# Minibinder variants against a DUF2513 domain-containing protein

The target is a DUF2513 domain-containing protein.

Target sequence: MKRDMKLVFDVLVFIESTVTDCGPARIEILQELCTKRGVWDNSEAEDALVEEIMYQLHLLETGGLVVKTEMEPVGDQPDDIFYQLTWSGHDQLDSMRKVHSFT

Starting binder: SREVLRQLREYFQGEFEEFKALLERDPEGFVEKMARYEAEEPEIIGRALRAVVGDQGDLSEAGQQMVEAFGRAAFTRLMFDLHRALRDFRAAHQ

This is the structural model for those sequences.
């Protein structure tokens, strides 16, 4: 799997749009993007998209663009993880928006 | 606060089991109920929060925000699992 800048943009936009103190849960990111991309009726496409999103979230975390908060007690469920943008995450999103702007 | 998320997950797991039973006996009813849940998300989350936490008026503003975030996360898990259950049902039957 590779870094996917279209998917990264969608992830960062959704995290920014979430107004809670802990950011969105990972499951909320997965649900939003699976719905937006229309993959619910195709299990191969859904499973592939879920894997790609989780890979981008890993890259964003290791790159310092997001921080994750794991709620305790940690259940056996993957949706106990929440994400917030770092300062650099906001800068990256702002930079990407400038590229998408039209004058 | 951690116990609230677990209780909300358990609350919605109970509803998931009811949905699964419905899917087997009345797939059209499942789709209709799932669509209703999507349309009534705030009301469904509010009901779950009242069942698990009771009257939220006693919580601080930060506490209210936290339990609502937990409610959205737990509700979203339900909806995610319902989408997958419907997908898998259709693949097996149609």
């Amino acid at each position: 799997m590779k870094r996917d800048m279209k998917l990264v943009f969608d992830v960062l936009v959704f995290i920014e749009s979430t107004v809670t103190d802990c950011g969105p849960a990972r499951i909320e990111i997965l649900q939003e993007l699976c719905t937006k991309r229309g993959v619910w009726d195709n299990s191969e496409a859904e499973d592939a998209l879920v894997e790609e999103i989780m890979y981008q979230l890993h890259l964003l975390e290791t790159g310092g663009l997001v921080v994750k908060t794991e709620m305790e007690p940690v259940g056996d469920q993957p949706d106990d993880i929440f994400y917030q943008l770092t300062w650099s995450g906001h800068d990256q999103l702002d930079s990407m928006r400038k590229v998408h702007s039209f004058t | 606060s951690r116990e609230v998320l677990r209780q909300l997950r358990e609350y919605f797991q109970g509803e998931f089991e009811e949905f699964k039973a419905l899917l087997e006996r009345d797939p059209e009813g499942f789709v209709e109920k799932m669509a209703r849940y999507e349309a009534e998300e705030p009301e469904i989350i509010g009901r779950a929060l009242r069942a698990v936490v009771g009257d939220q008026g006693d919580l601080s503003e930060a506490g209210q925000q936290m339990v609502e975030a937990f409610g959205r996360a737990a509700f979203t898990r339900l909806m995610f699992d319902l989408h997958r259950a419907l997908r898998d049902f259709r693949a097996a039957h149609q």

Every structure and outcome described here is a computed prediction, not a measurement.

1. The first candidate carries Phe70→Val and His83→Ile, and it is predicted to bind far more weakly than the starting design, our initial baseline. Both positions lie on binder helix 3, where Phe70 rests against the target's Met71 and Phe82, and His83 against its Trp40. With both rings replaced by branched aliphatic side chains, the binder can no longer be placed reliably. Lost ring packing is a plausible cause, but we cannot tell which mutation matters more.

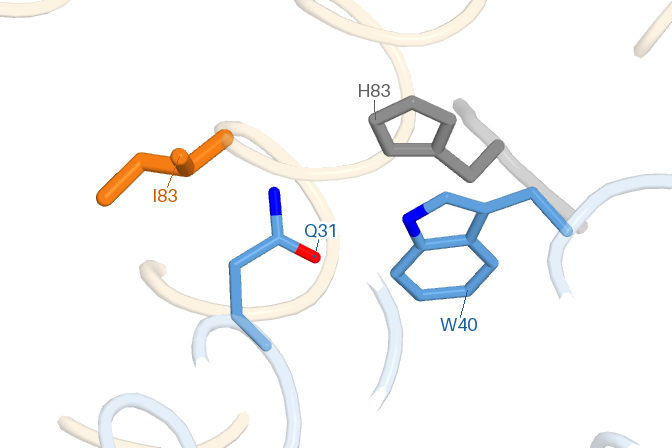
His83→Ile is overlaid on the earlier pose near target Gln31 and Trp40, with the old side chain gray, the new one orange and target residues blue. These views use one predicted model apiece and draw its polar contacts as dashes; only those that persist from model to model count as bonds in the text.

2. If Arg77→Trp is introduced on helix 3, predicted binding stays about the same. The arginine lies against target Ile27. The indole keeps that contact, reaches the target's Pro78 and hydrogen-bonds to its Asp80, while binder Arg90 picks up a salt bridge to target Asp41. The added contacts bring no clear advantage, so the baseline keeps arginine.

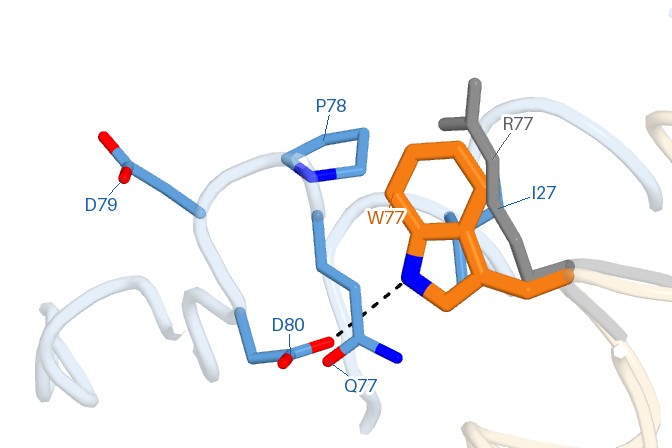
Arg77→Trp is shown with target Ile27, Pro78, Asp79 and Asp80.

3. With Arg72→Asp in place, the binder is expected to hold the target far more loosely. This helix 3 arginine only grazes target Thr20 and Glu28, which hardly explains why the mutant has no convincing binding mode. I suspect charge: the mutation puts a carboxylate near Glu28, on a target surface that is already acidic.

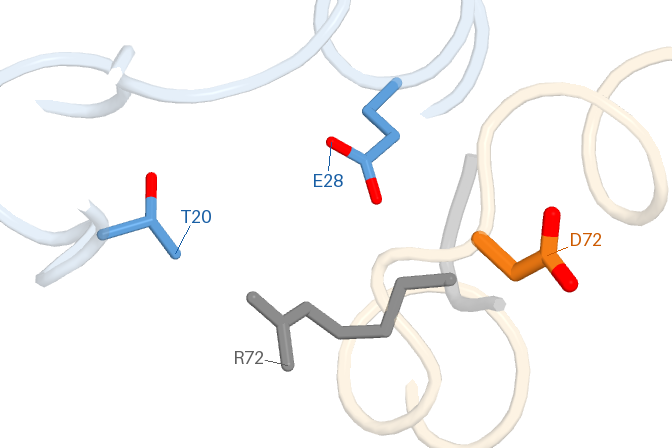
Arg72→Asp is shown beside target Thr20 and Glu28.

4. The Arg77→Thr candidate, again built from the starting design, is predicted to be the stronger binder. It gives up the arginine's packing against target Ile27 and makes a hydrogen bond to Asp79, in a target loop. A short side chain with a hydroxyl can engage a carboxylate at little cost in flexibility, which may account for the gain. This candidate becomes the baseline.

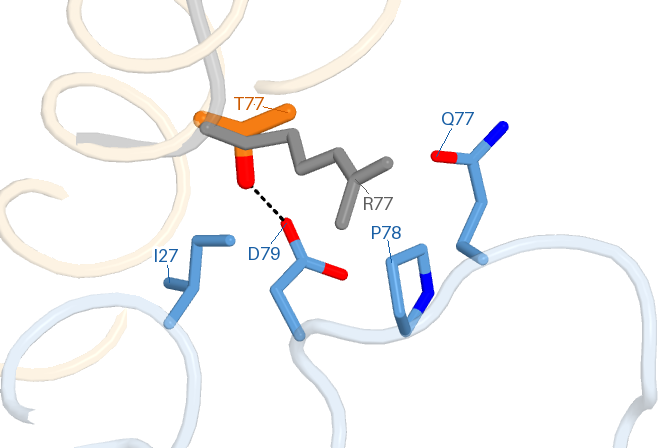
Arg77→Thr is shown with target Ile27, Gln77, Pro78 and Asp79.

5. If Gln65→Tyr and Phe80→Val are introduced on helix 3, the prediction is a large impairment. Binder Phe80 nestles among the target's Ile27, Leu30, Gln31 and Trp40, with a backbone hydrogen bond to Gln31, whereas valine reaches only Ile27. Binder Gln65 brushes target Thr20 and Asp21, and tyrosine finds no lasting partner. The binder also shifts, and its Arg9 and Thr77 both let go of target Asp79. Underfilling the hydrophobic patch seems the likelier cause, though neither mutation is tested alone.

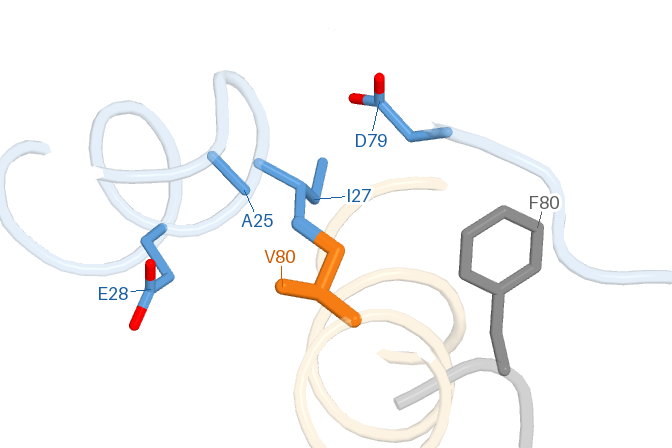
Phe80→Val is shown with target Ala25, Ile27, Glu28 and Asp79, with the old binder superimposed on the new pose.

6. Once Arg72→Met and Ala73→Glu are made, modelled binding is far looser. In the baseline, these helix 3 neighbours both face target carboxylates: Arg72 forms a salt bridge with Glu28, and Ala73 sits against Asp79. The double mutant has no dependable bound structure. Removing a positive charge and adding a negative one probably repels this surface, and glutamate may also be too large, but the pair does not separate these effects.

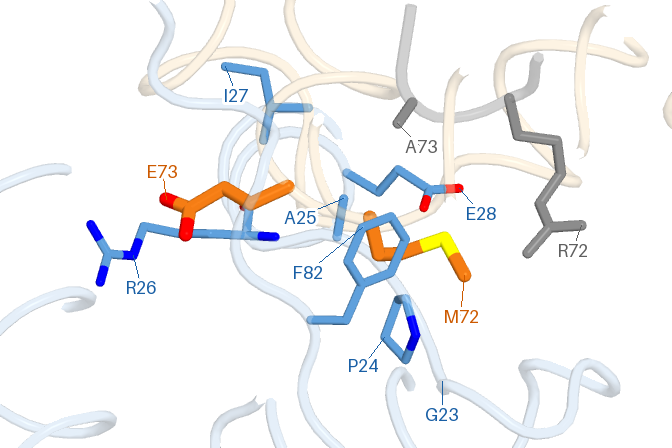
Arg72→Met and Ala73→Glu are overlaid on the earlier pose near target Ala25, Ile27, Glu28 and Phe82.

7. Combining Phe70→Tyr with Thr76→Asn gives a candidate predicted to be much the weaker binder. Tyrosine fails to keep the phenylalanine's hold on target Met71 and Phe82. Further along helix 3, threonine touches the target's Ile27, Glu28 and Gln31, while asparagine retains only Glu28. Some new packing appears elsewhere, but binder Arg9 and Thr77 lose target Asp79, and binder Arg72 loses target Glu28. Both mutations add polarity where nonpolar surfaces meet, and either could be responsible.

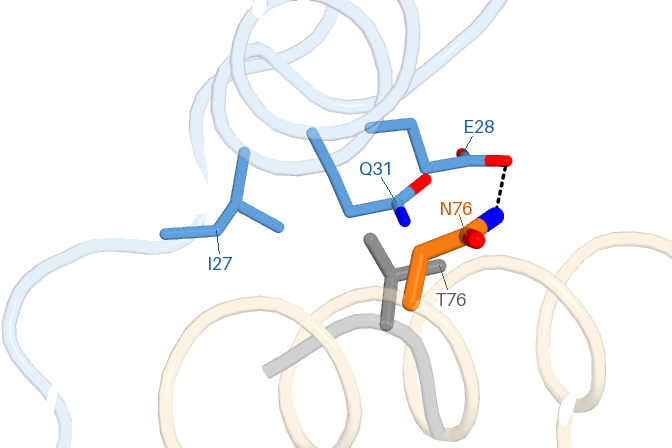
Thr76→Asn is shown against target Ile27, Glu28 and Gln31.

8. If Ala73→His is introduced alone, predicted binding suffers badly. The alanine's methyl group sits against target Asp79, and with an imidazole in its place no trustworthy complex emerges. My reading is that helix 3 approaches the target closely here and leaves little room for a ring.

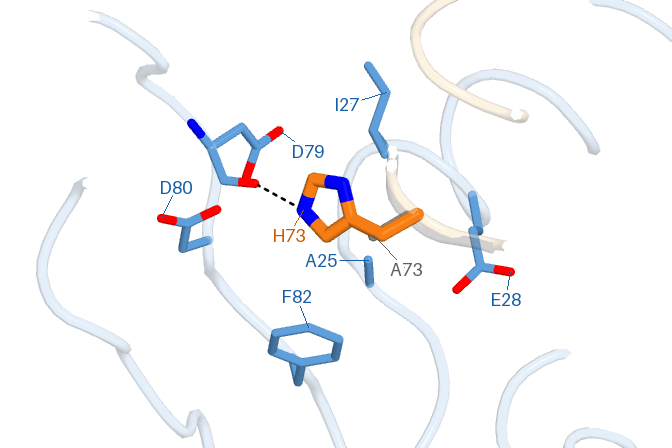
Ala73→His is shown among target Ala25, Ile27, Glu28, Asp79, Asp80 and Phe82.

9. With Leu5→Arg on helix 1, the binder is predicted to hold the target more tightly. Leucine offers only a hydrocarbon surface to target Asp80. Arginine forms a salt bridge with that carboxylate, lies along the target's Met71 and Val74, and hydrogen-bonds to the backbone of its Glu72. Binder Arg6 and Arg9 also settle against target Val74, although binder Thr77 loses its bond to target Asp79. A long side chain with a charged tip appears well matched to this loop's mix of nonpolar and acidic groups. Arg5 joins Thr77 in the baseline.

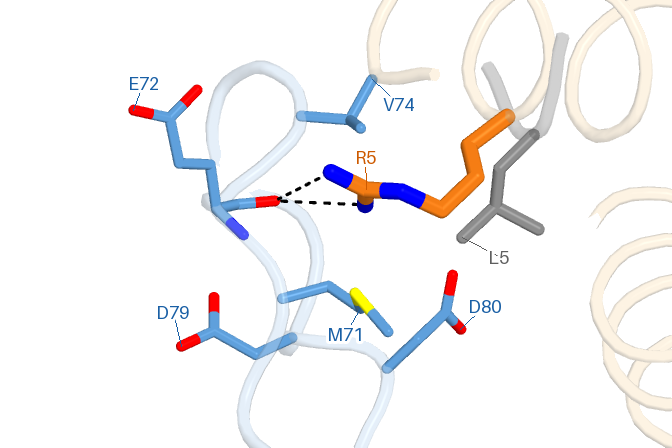
Leu5→Arg is shown with target Met71, Glu72, Val74 and Asp80.

10. The candidate bearing Ala69→Trp and Ala73→Tyr is computed to bind far more weakly than that baseline. Both helix 3 alanines only skim the target. Tryptophan now leans on target Thr20, and tyrosine meets the target's Ala25, Ile27 and Asp80, hydrogen-bonding to the last. In exchange, binder Phe70 comes off target Phe82, and binder Arg72 loses a hydrogen bond to target Thr20. The added bulk may disturb the seating of the helix. That would agree with Ala73→His, although the tryptophan could contribute too.

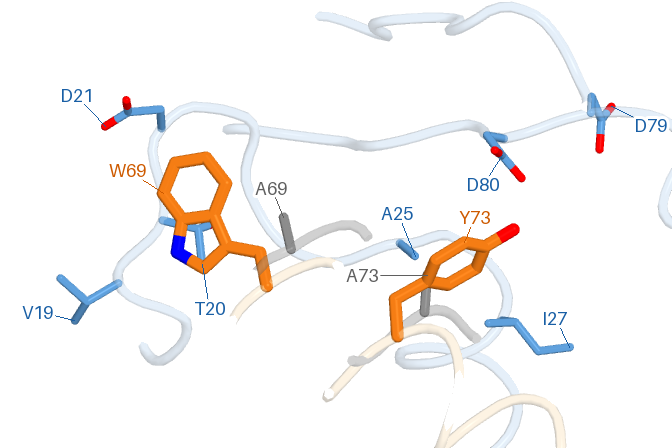
Ala69→Trp and Ala73→Tyr are shown with target Thr20, Ala25, Ile27 and Asp80.

11. If Arg2→Ala is introduced, essentially no change in binding is expected. This arginine, at the start of helix 1, lies against target Glu72 and forms a salt bridge with it. Alanine scarcely reaches the target's Glu72 and Val74, and binder Arg9 slips off that valine. The salt bridge seems dispensable, perhaps because water competes well for charges at the end of a helix. The baseline retains Arg2.

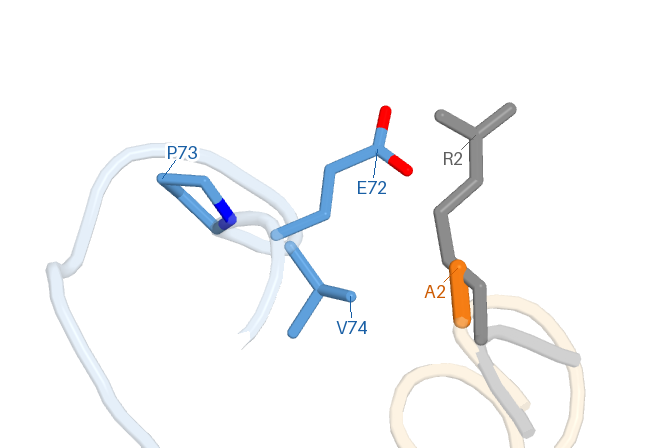
Arg2→Ala is shown beside target Glu72, Pro73 and Val74.

12. With Arg2→Tyr instead, the binder is predicted to bind much as before. The ring lies across target Glu72 and Val74 without the salt bridge, and binder Arg87 gains a contact with target Trp40. Charged, small and aromatic side chains all fare alike, which suggests that position 2 contributes little. The baseline is unchanged.

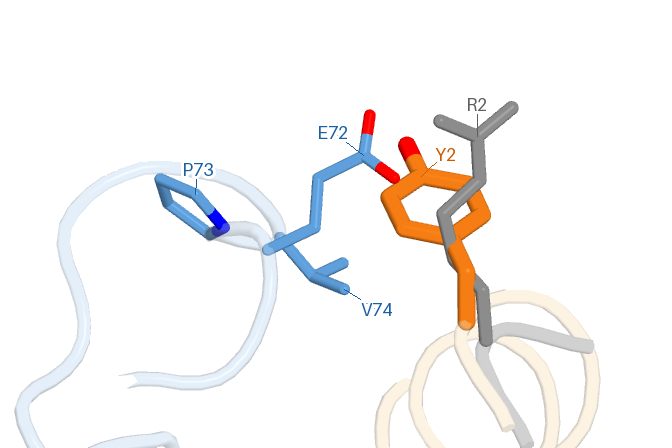
Arg2→Tyr is shown beside target Glu72, Pro73 and Val74.

13. Making Thr76→Ala and Thr77→Arg in the baseline gives a candidate predicted to be the stronger binder. Alanine still meets target Ile27 and Glu28 but gives up Gln31. Binder Thr77 by now makes only glancing contact with target Ile27, whereas the restored arginine packs against it and forms a salt bridge with target Asp79. Along helix 3, binder Glu68, Ala73 and Met79 gain contacts with target Thr20, Phe82 and Gln31, respectively, while hydrogen bonds from binder Arg72 and the Phe80 backbone are lost. Since threonine outperforms arginine in candidate 4, the preference at position 77 may depend on its surroundings, or the smaller residue at 76 may supply the gain by letting the helix settle. Both mutations are carried forward.

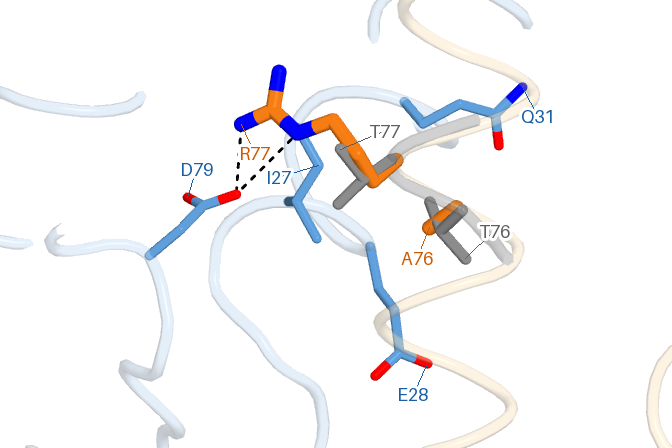
Thr76→Ala and Thr77→Arg are shown with target Ile27, Glu28, Gln31 and Asp79.

14. If Glu68→Gln is introduced on helix 3, predicted binding is about the same. Either side chain rests against target Thr20, so the contact probably depends on their shared shape more than on charge. Removing a negative charge does not automatically help against this acidic target, and Glu68 stays.

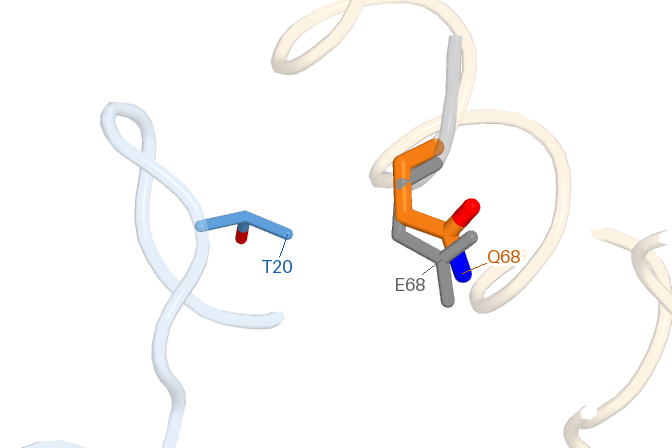
Glu68→Gln is shown next to target Thr20.

15. Once Arg84→Tyr is made, the binder is expected to bind far more loosely. This helix 3 arginine forms salt bridges with Glu46 and Asp47, adjacent residues on a target helix. Tyrosine cannot balance their charge, and the mutant's position on the target becomes uncertain. I take this charge pairing to be an anchor of the interface, though a poor fit of the ring could add to the damage.

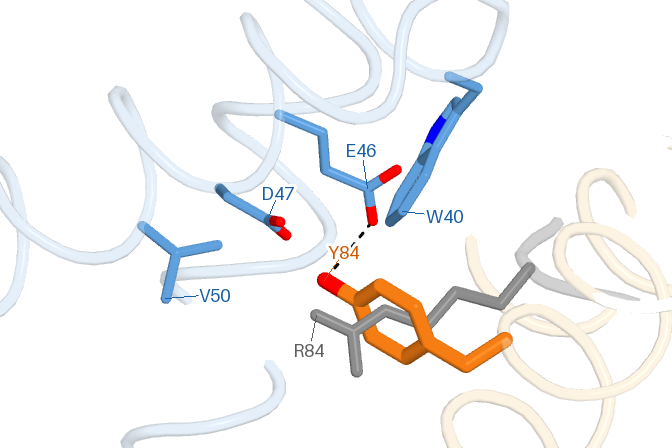
Arg84→Tyr is shown with target Trp40, Glu46, Asp47 and Val50.

16. The Arg5→Phe candidate is predicted to be a weaker binder than the baseline. Phenylalanine finds packing against target Asp80 and Phe82. It forfeits the arginine's contacts with the target's Met71 and Val74, the hydrogen bond to its Glu72 backbone and the salt bridge to its Asp80. Binder Arg2 also loses a hydrogen bond to the backbone of target Pro73. Leucine and phenylalanine both trail arginine here, suggesting that hydrophobic bulk cannot replace the polar interactions.

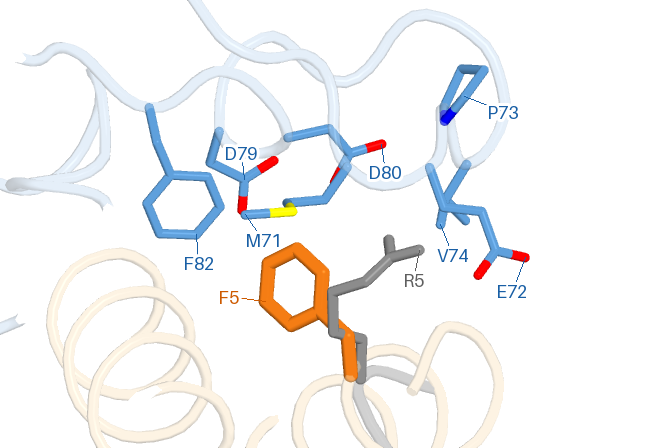
Arg5→Phe is shown with target Met71, Glu72, Val74, Asp80 and Phe82.

17. If Ala69→Leu is introduced, the prediction is no appreciable change. Alanine touches target Thr20, and leucine extends to the target's Cys22 and Phe82 as well. Its helix 3 neighbours give ground, however: Phe70 loses target Phe82, Glu68 loses target Thr20, and Gln65 loses a hydrogen bond to the backbone of target Asp21. Even with binder Arg87 reaching target Trp40, gains and losses appear to cancel, and alanine is retained.

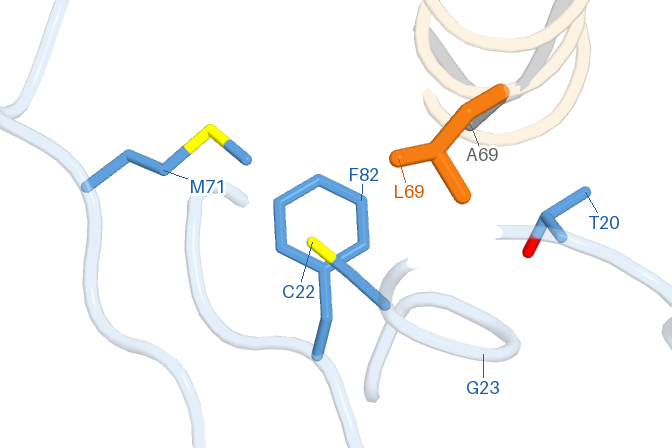
Ala69→Leu is shown with target Thr20, Cys22, Met71 and Phe82.

The best design overall is candidate 13, which has a confidently modelled interface and is predicted to bind far better than the starting design. Its net mutations are Leu5→Arg and Thr76→Ala, since position 77 returns to arginine.

Final binder: SREVRRQLREYFQGEFEEFKALLERDPEGFVEKMARYEAEEPEIIGRALRAVVGDQGDLSEAGQQMVEAFGRAAFARLMFDLHRALRDFRAAHQ

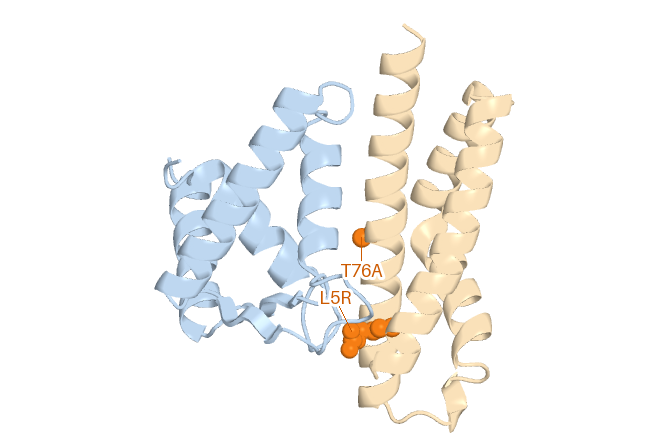
The final complex is shown with the target pale blue, the binder pale orange and the side chains that differ from the start as orange spheres.

Taken together, the predictions favor a binder that meets this target's carboxylates with well-placed arginines. The clearest cases are Arg5 on helix 1, which engages target Asp80 and the nearby loop backbone, and Arg84 on helix 3, which pairs with target Glu46 and Asp47. Binder Arg72 and Arg77 add salt bridges to target Glu28 and Asp79, although position 77 also accepts threonine or tryptophan in the starting background.

The predictions also favor keeping the binder's rings: Phe70 against target Met71 and Phe82, Phe80 in the patch around target Ile27, Leu30 and Trp40, and His83 against that same tryptophan. The evidence for each comes from double mutants, so their individual weights are uncertain. Between them, alanine appears to suit binder positions 73 and 76, while positions 2, 68 and 69 tolerate the single mutations tried. The changes to avoid are a negative charge at 72, larger side chains at 73, loss of arginine at 5 or 84, and probably smaller or more polar replacements for the two phenylalanines.